Interviewer: The binder covers a hydrophobic patch, rimmed with charged side chains, on ParE, a plasmid stabilization system protein from Verrucomicrobiae.

The target's sequence: MPAKIYPAARERILEVWDYTEKKWGEQQADAYVRELVSEIETVSAQRHRWRPVLDEALKGVYFFRHRHHYVFFRELTKRRLGVISVLHEKMDLPARLREDAGRE

The starting 68-residue minibinder: MSEEEEESILFAISLLLTEIIDLLKNPPDEEKSSKEEKKEYYEQLISAIEILIKYIKLYIKKKIESNQ

Computed backbone of the complex, before any changes:
């Protein structure tokens, strides 16, 4: 089931593509983003990998790591994930997640 | 250190602890996992620990500055 990619997460994925392209070129950027999207679909069927975000304002938000990025998401109806953010492990995770969650 | 800043740092610490505990409880299968899968697991674990330490250091630094 294809995940719903919310507007903030779409922008974050484009940032990942751009950074990867600048460092390693277009082929690597395309491959990484394809892997990331494929991993999101894999994780949708693997509930044991869903790590809860322990925050009152973010109840029902889960995350997993793909390489150097955290993917934050909610479970939607119709057995879909709603991806709310994708953040590099070295970003200001609290600030950026709150910003992105406000744009759901 | 403001209450909002402290809450943000503790939120990050909570995230990294959640990841680390989950990784430790679910190590790769010794027989079924490839060498590459095992390597990636340990790299993710080390990375999570390093980021956790960074946030703990930040918390301590801010507390020291607040006491001056």

What kind of evidence do we have?

Designer: Every structure and outcome here is computed rather than measured.

Interviewer: Should I expect p.Asp22Glu, p.Leu23Tyr and p.Ile51Leu in the binder to boost binding?

Designer: In its first helix, Asp22 forms a salt bridge with target Arg51, which Leu23 grazes. In its second, Ile51 rests against target Glu89. Expect a decline. Glu22 loses the bridge, a plausible cause, while Tyr23 stays peripheral and Leu51 adds contact with target Arg65.

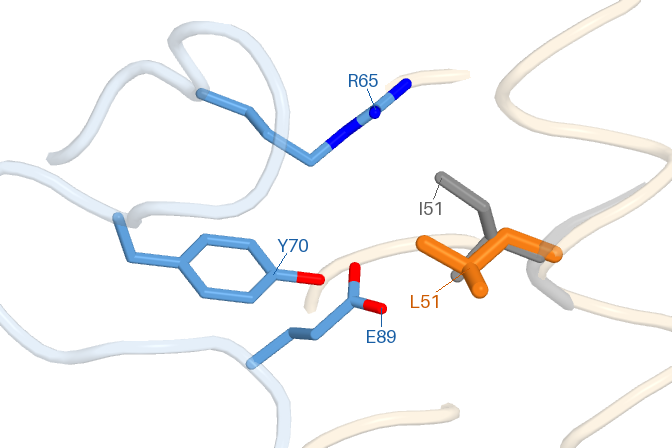
The change p.Ile51Leu, old side chain gray and new orange, with target Arg65, Tyr70 and Glu89 in blue. Only one of the repeated predictions is pictured each time, with dashes for its possible hydrogen bonds; the description keeps to bonds found in a majority of the models.

Interviewer: What's your best estimate for p.Ala12Phe, p.Gln44Glu and p.Ile51His?

Designer: The original residues touch target Pro94, Arg65 and Glu89, respectively. Binding weakens, by this estimate. Glu44 makes little contact, but Phe12 reaches target Tyr70, Glu89 and Leu93, and His51 hydrogen-bonds to target His68 and Glu89. The contacts don't readily explain the decline.

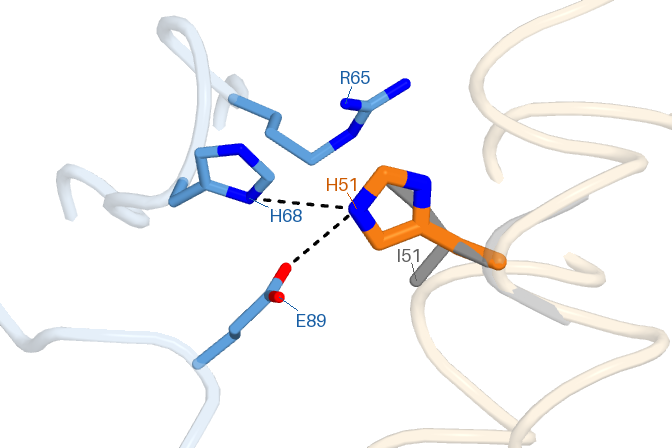
The change p.Ile51His, with target Arg65, His68 and Glu89.

Interviewer: How would p.Glu7Pro and p.Ile51Leu alter engagement?

Designer: Glu7 brushes target Arg98, and Ile51 meets target Glu89. Predicted engagement weakens greatly, with no reliable placement of the binder. Proline may disturb the first helix.

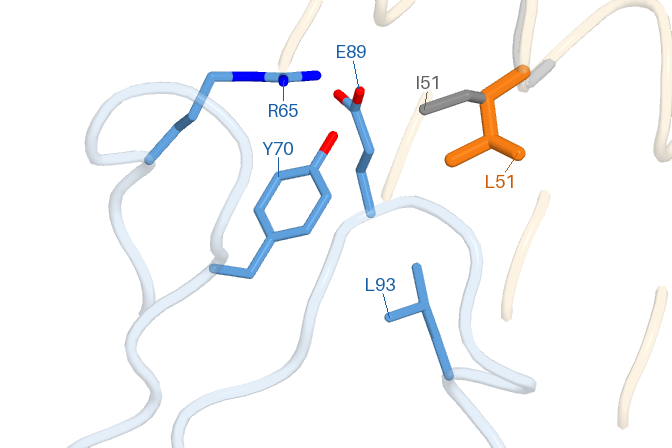
The change p.Ile51Leu, modelled on the earlier pose, with target Arg65, Tyr70, Glu89 and Leu93.

Interviewer: How does the variant with p.Leu15Met and p.Thr18Ile stack up?

Designer: Leu15 nestles against target Phe63, Phe72 and Leu93, and Thr18 shares that Phe63. The prediction is roughly level, so the starting design stays. Met15 adds target Tyr70, and Ile18 shifts to target Arg51, Pro52 and Leu54. This patch seems to tolerate other aliphatic side chains.

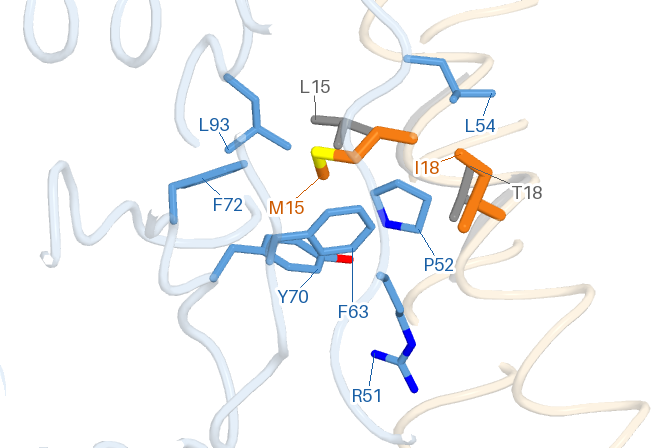
The changes p.Leu15Met and p.Thr18Ile, with target Arg51, Phe63, Tyr70 and Phe72.

Interviewer: Do p.Leu16Gly, p.Gln44Glu and p.Ile51Leu make a stronger binder?

Designer: Leu16 skims target Tyr70 and Leu93, while Gln44 and Ile51 touch target Arg65 and Glu89, respectively. This variant is predicted stronger and becomes the best design so far. Gly16 has no lasting contact, Glu44 bridges to target Arg51, and Leu51 spans target Arg65 and Glu89. Both latter changes also appear in weaker variants, so the combination probably matters.

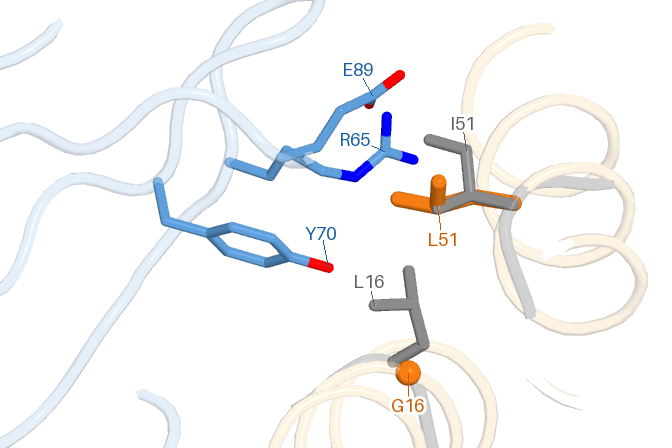
The changes p.Ile51Leu and p.Leu16Gly, with target Arg65, Tyr70 and Glu89.

Interviewer: Tell me whether p.Glu7Asp, p.Leu15Phe and p.Tyr55Arg leave binding better or worse.

Designer: Glu7 now pairs with target Arg98, Leu15 contacts target Phe63, Tyr70 and Phe72, and Tyr55 hydrogen-bonds to target Glu89's backbone. Far worse, in the prediction, with no dependable pose. Phenylalanine might crowd those aromatic rings, though any of the changes could contribute.

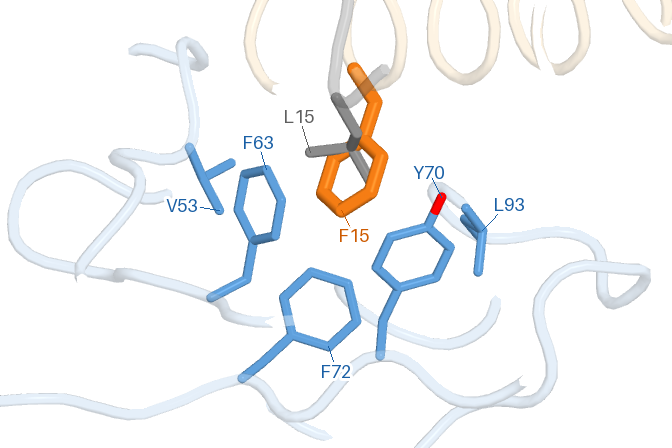
The change p.Leu15Phe, with target Phe63, Tyr70 and Phe72.

Interviewer: Should I expect a boost from p.Glu36Lys and p.Tyr55Trp?

Designer: Glu36 has no regular partner on the target, and Tyr55 has that backbone bond. Yes, a boost is predicted, and both carry forward. Lys36 also lacks a partner, while Trp55 lies against target Lys90. A broad ring suits lysine's hydrocarbon stem, making tryptophan the likelier contributor, though no variant isolates it.

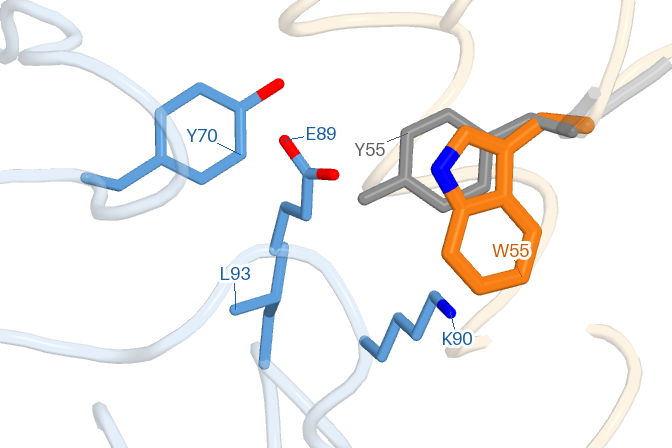
The change p.Tyr55Trp, with target Glu89 and Lys90.

Interviewer: Would you estimate that p.Glu7Asp and p.Ala48Ile strengthen, weaken or preserve binding?

Designer: Glu7 touches target Pro94 and pairs with target Arg98; Ala48 grazes target Arg65. They weaken it sharply, by this estimate. Asp7 loses the salt bridge, probably for lack of reach. Ile48 stays marginal, and the binder's Glu19 loses contacts too.

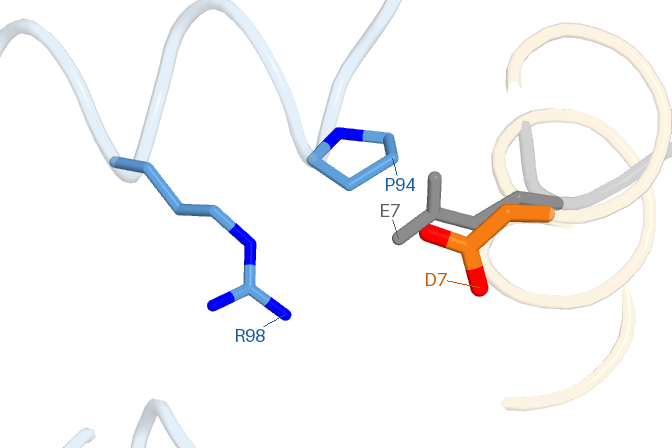
The change p.Glu7Asp, with target Pro94 and Arg98.

Interviewer: How would p.Phe11Tyr, p.Glu19Asp and p.Trp55Tyr affect engagement?

Designer: Phe11 sits among target Val53, Leu58, Phe72, Leu93 and Pro94. Glu19 bridges target Arg51 and Arg65, and Trp55 covers target Lys90. Modelled engagement falls steeply, leaving the pose uncertain. A hydroxyl in a greasy pocket, a shorter acid and a smaller ring could each cost something.

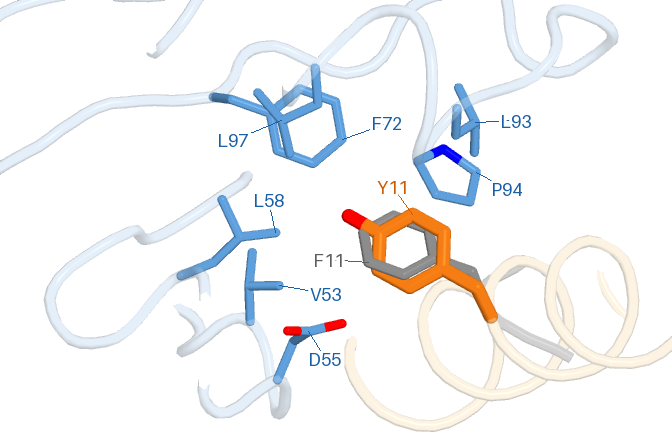
The change p.Phe11Tyr, modelled on the earlier pose, with target Val53, Leu58, Phe72 and Leu93.

Interviewer: How does p.Glu7Asp with p.Thr18Ser compare with the best design so far?

Designer: Glu7 holds target Pro94 and Arg98, and Thr18 leans on target Phe63. It's predicted far behind. Ser18 keeps its contact, but Asp7 again loses the bridge and the binder's Glu19 loosens, reinforcing the suspicion that length matters at position 7.

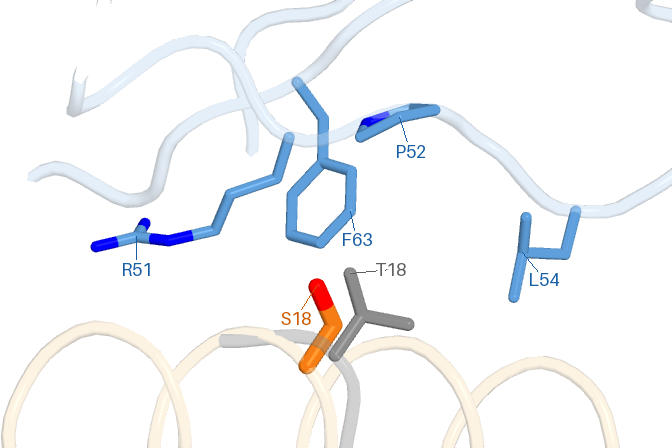
The change p.Thr18Ser, with target Arg51, Pro52, Leu54 and Phe63.

Interviewer: Is the variant with p.Asp22Ser and p.Lys54Glu a stronger binder?

Designer: Asp22 pairs with target Arg51, while Lys54 sits near the like charge of target Lys90. Yes, it's predicted stronger, and both changes stay. Ser22 hydrogen-bonds to target Arg51 and the backbone of target His48, which the binder's Asn26 now touches. Glu54 bridges to target Lys90, plausibly turning repulsion into attraction. The binder's Glu19 gives up its bridge to target Arg51, so that link seems dispensable.

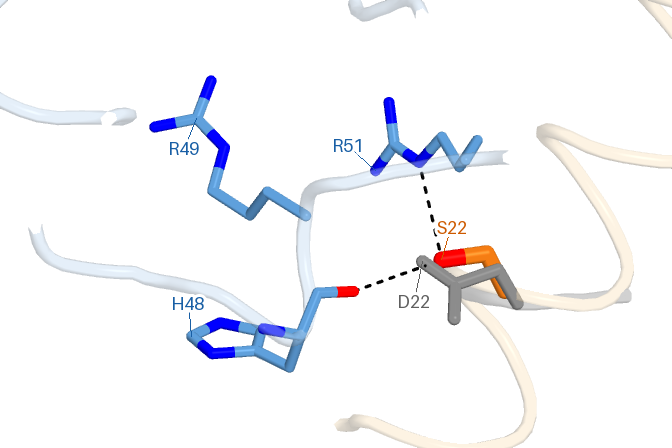
The change p.Asp22Ser, with target His48, Arg49 and Arg51.

Interviewer: Is binding better or worse with p.Phe11Asn, p.Ser22Asn and p.Glu44Lys?

Designer: Phe11 fills the hydrophobic pocket, Ser22 makes those hydrogen bonds, and Glu44 now only skirts target Arg51 and Arg65. Computed binding is far worse, without a convincing arrangement. Polar asparagine probably suits the pocket poorly, and lysine may repel the arginines.

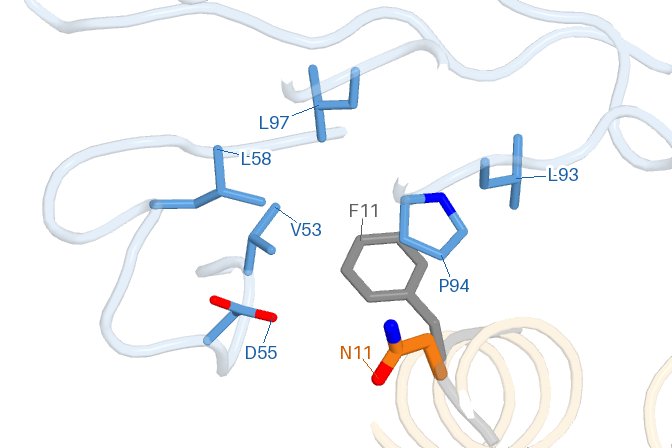
The change p.Phe11Asn, modelled on the earlier pose, with target Val53, Leu58, Leu93 and Pro94.

Interviewer: Should I expect p.Leu15Pro and p.Ala48Met to improve binding?

Designer: Leu15 meets the target's aromatic cluster, and Ala48 hardly reaches target Arg65. No, expect a large decline. No trustworthy pose emerges, perhaps because proline distorts the main binding helix.

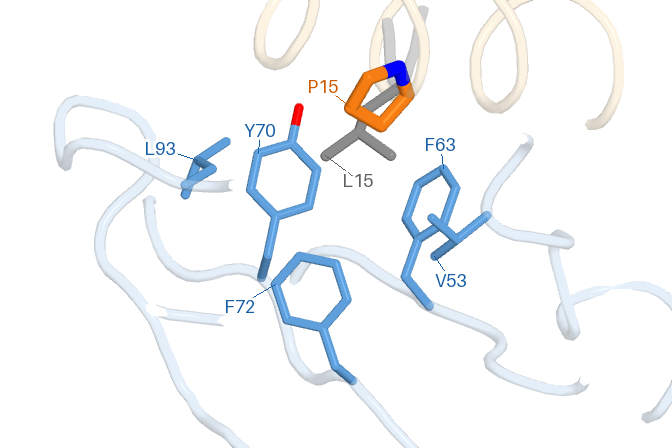
The change p.Leu15Pro, modelled on the earlier pose, with target Phe63, Tyr70 and Phe72.

Interviewer: Could you estimate the effect of p.Phe11Tyr and p.Glu19Lys?

Designer: Phe11 occupies its pocket, and Glu19 touches target Phe63 and bridges to target Arg65. Binding weakens greatly, by this estimate, and the binder's placement is unresolved. Burying a hydroxyl and setting lysine against arginine are both plausible penalties.

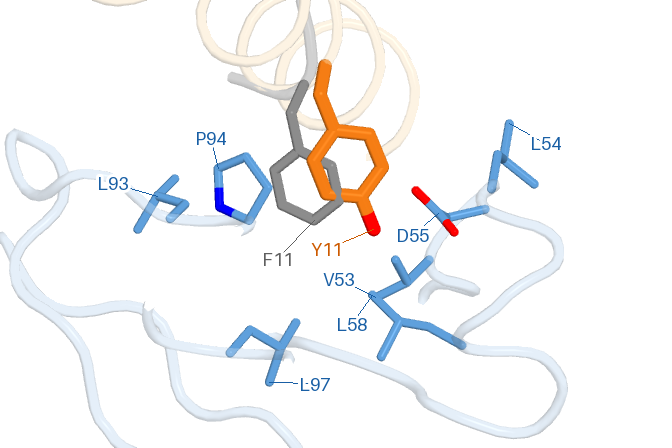
The change p.Phe11Tyr, modelled on the earlier pose, with target Val53, Leu58, Leu93 and Pro94.

Interviewer: What would p.Asn26Leu and p.Glu44Phe do to engagement?

Designer: Asn26, in a loop, touches target His48, and Glu44 lies at the fringe of target Arg51 and Arg65. Predicted engagement weakens. Leu26 keeps its contact and Phe44 meets target Arg65, but the binder's Ser22 loses its backbone hydrogen bond, which may outweigh the added packing.

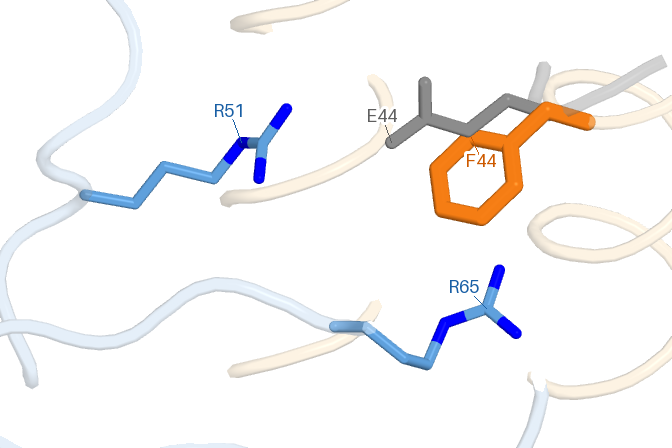
The change p.Glu44Phe, with target Arg51 and Arg65.

Interviewer: Where does the variant with p.Glu19Trp and p.Ser47Asp stand?

Designer: Glu19 and Ser47 both hold target Arg65, by a salt bridge and a hydrogen bond. It's predicted far behind the best design so far. Trp19 lies against target Arg51 and Arg65, and Asp47 makes no stable contact. Bulk apparently doesn't replace those polar links.

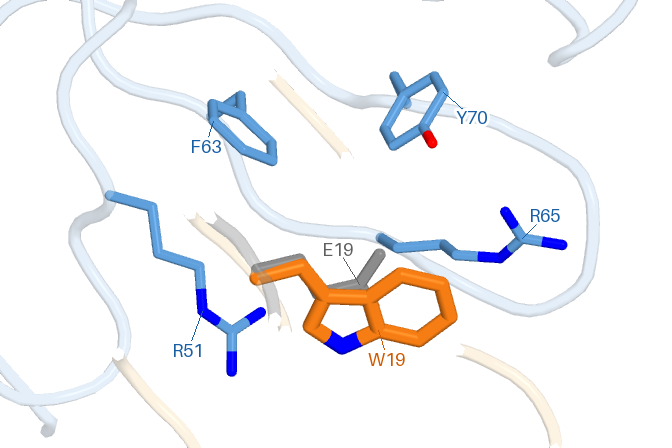
The change p.Glu19Trp, with target Arg51, Phe63, Arg65 and Tyr70.

Interviewer: Which design comes out best overall?

Designer: The one carrying p.Leu16Gly, p.Asp22Ser, p.Glu36Lys, p.Gln44Glu, p.Ile51Leu, p.Lys54Glu and p.Tyr55Trp. It's predicted to bind far better than the start, with a confidently modelled interface.

Its sequence: MSEEEEESILFAISLGLTEIISLLKNPPDEEKSSKKEKKEYYEELISAIELLIEWIKLYIKKKIESNQ

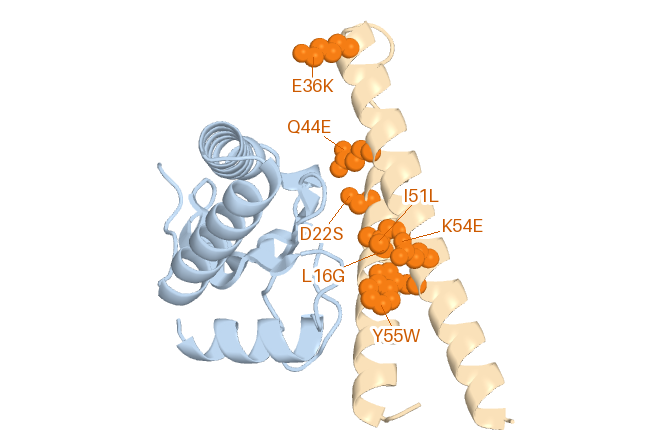
The final complex, target pale blue and binder pale orange, with changed side chains as orange spheres.

Interviewer: So what does this target want from a binder?

Designer: The predictions favor a hydrophobic center on the first helix: Phe11 against target Val53, Leu58, Leu93 and Pro94, and leucine, or perhaps methionine, at 15 against the aromatic cluster, with Thr18 alongside. Around it, they favor glutamates at 7 and 19 to reach target Arg98 and Arg65, and small hydrogen-bonding serines at 8 and 22 for target Asp92 and His48.

On the second helix, they favor Ser47 and Leu51 beside target Arg65, and an acid at 54 with tryptophan at 55 for target Lys90.

They disfavor proline in the first helix, shorter acids at 7 or 19, polar groups at 11, phenylalanine at 15, and lysine or bulky aromatics at 19 or 44. Since every variant combines changes, each preference remains an inference.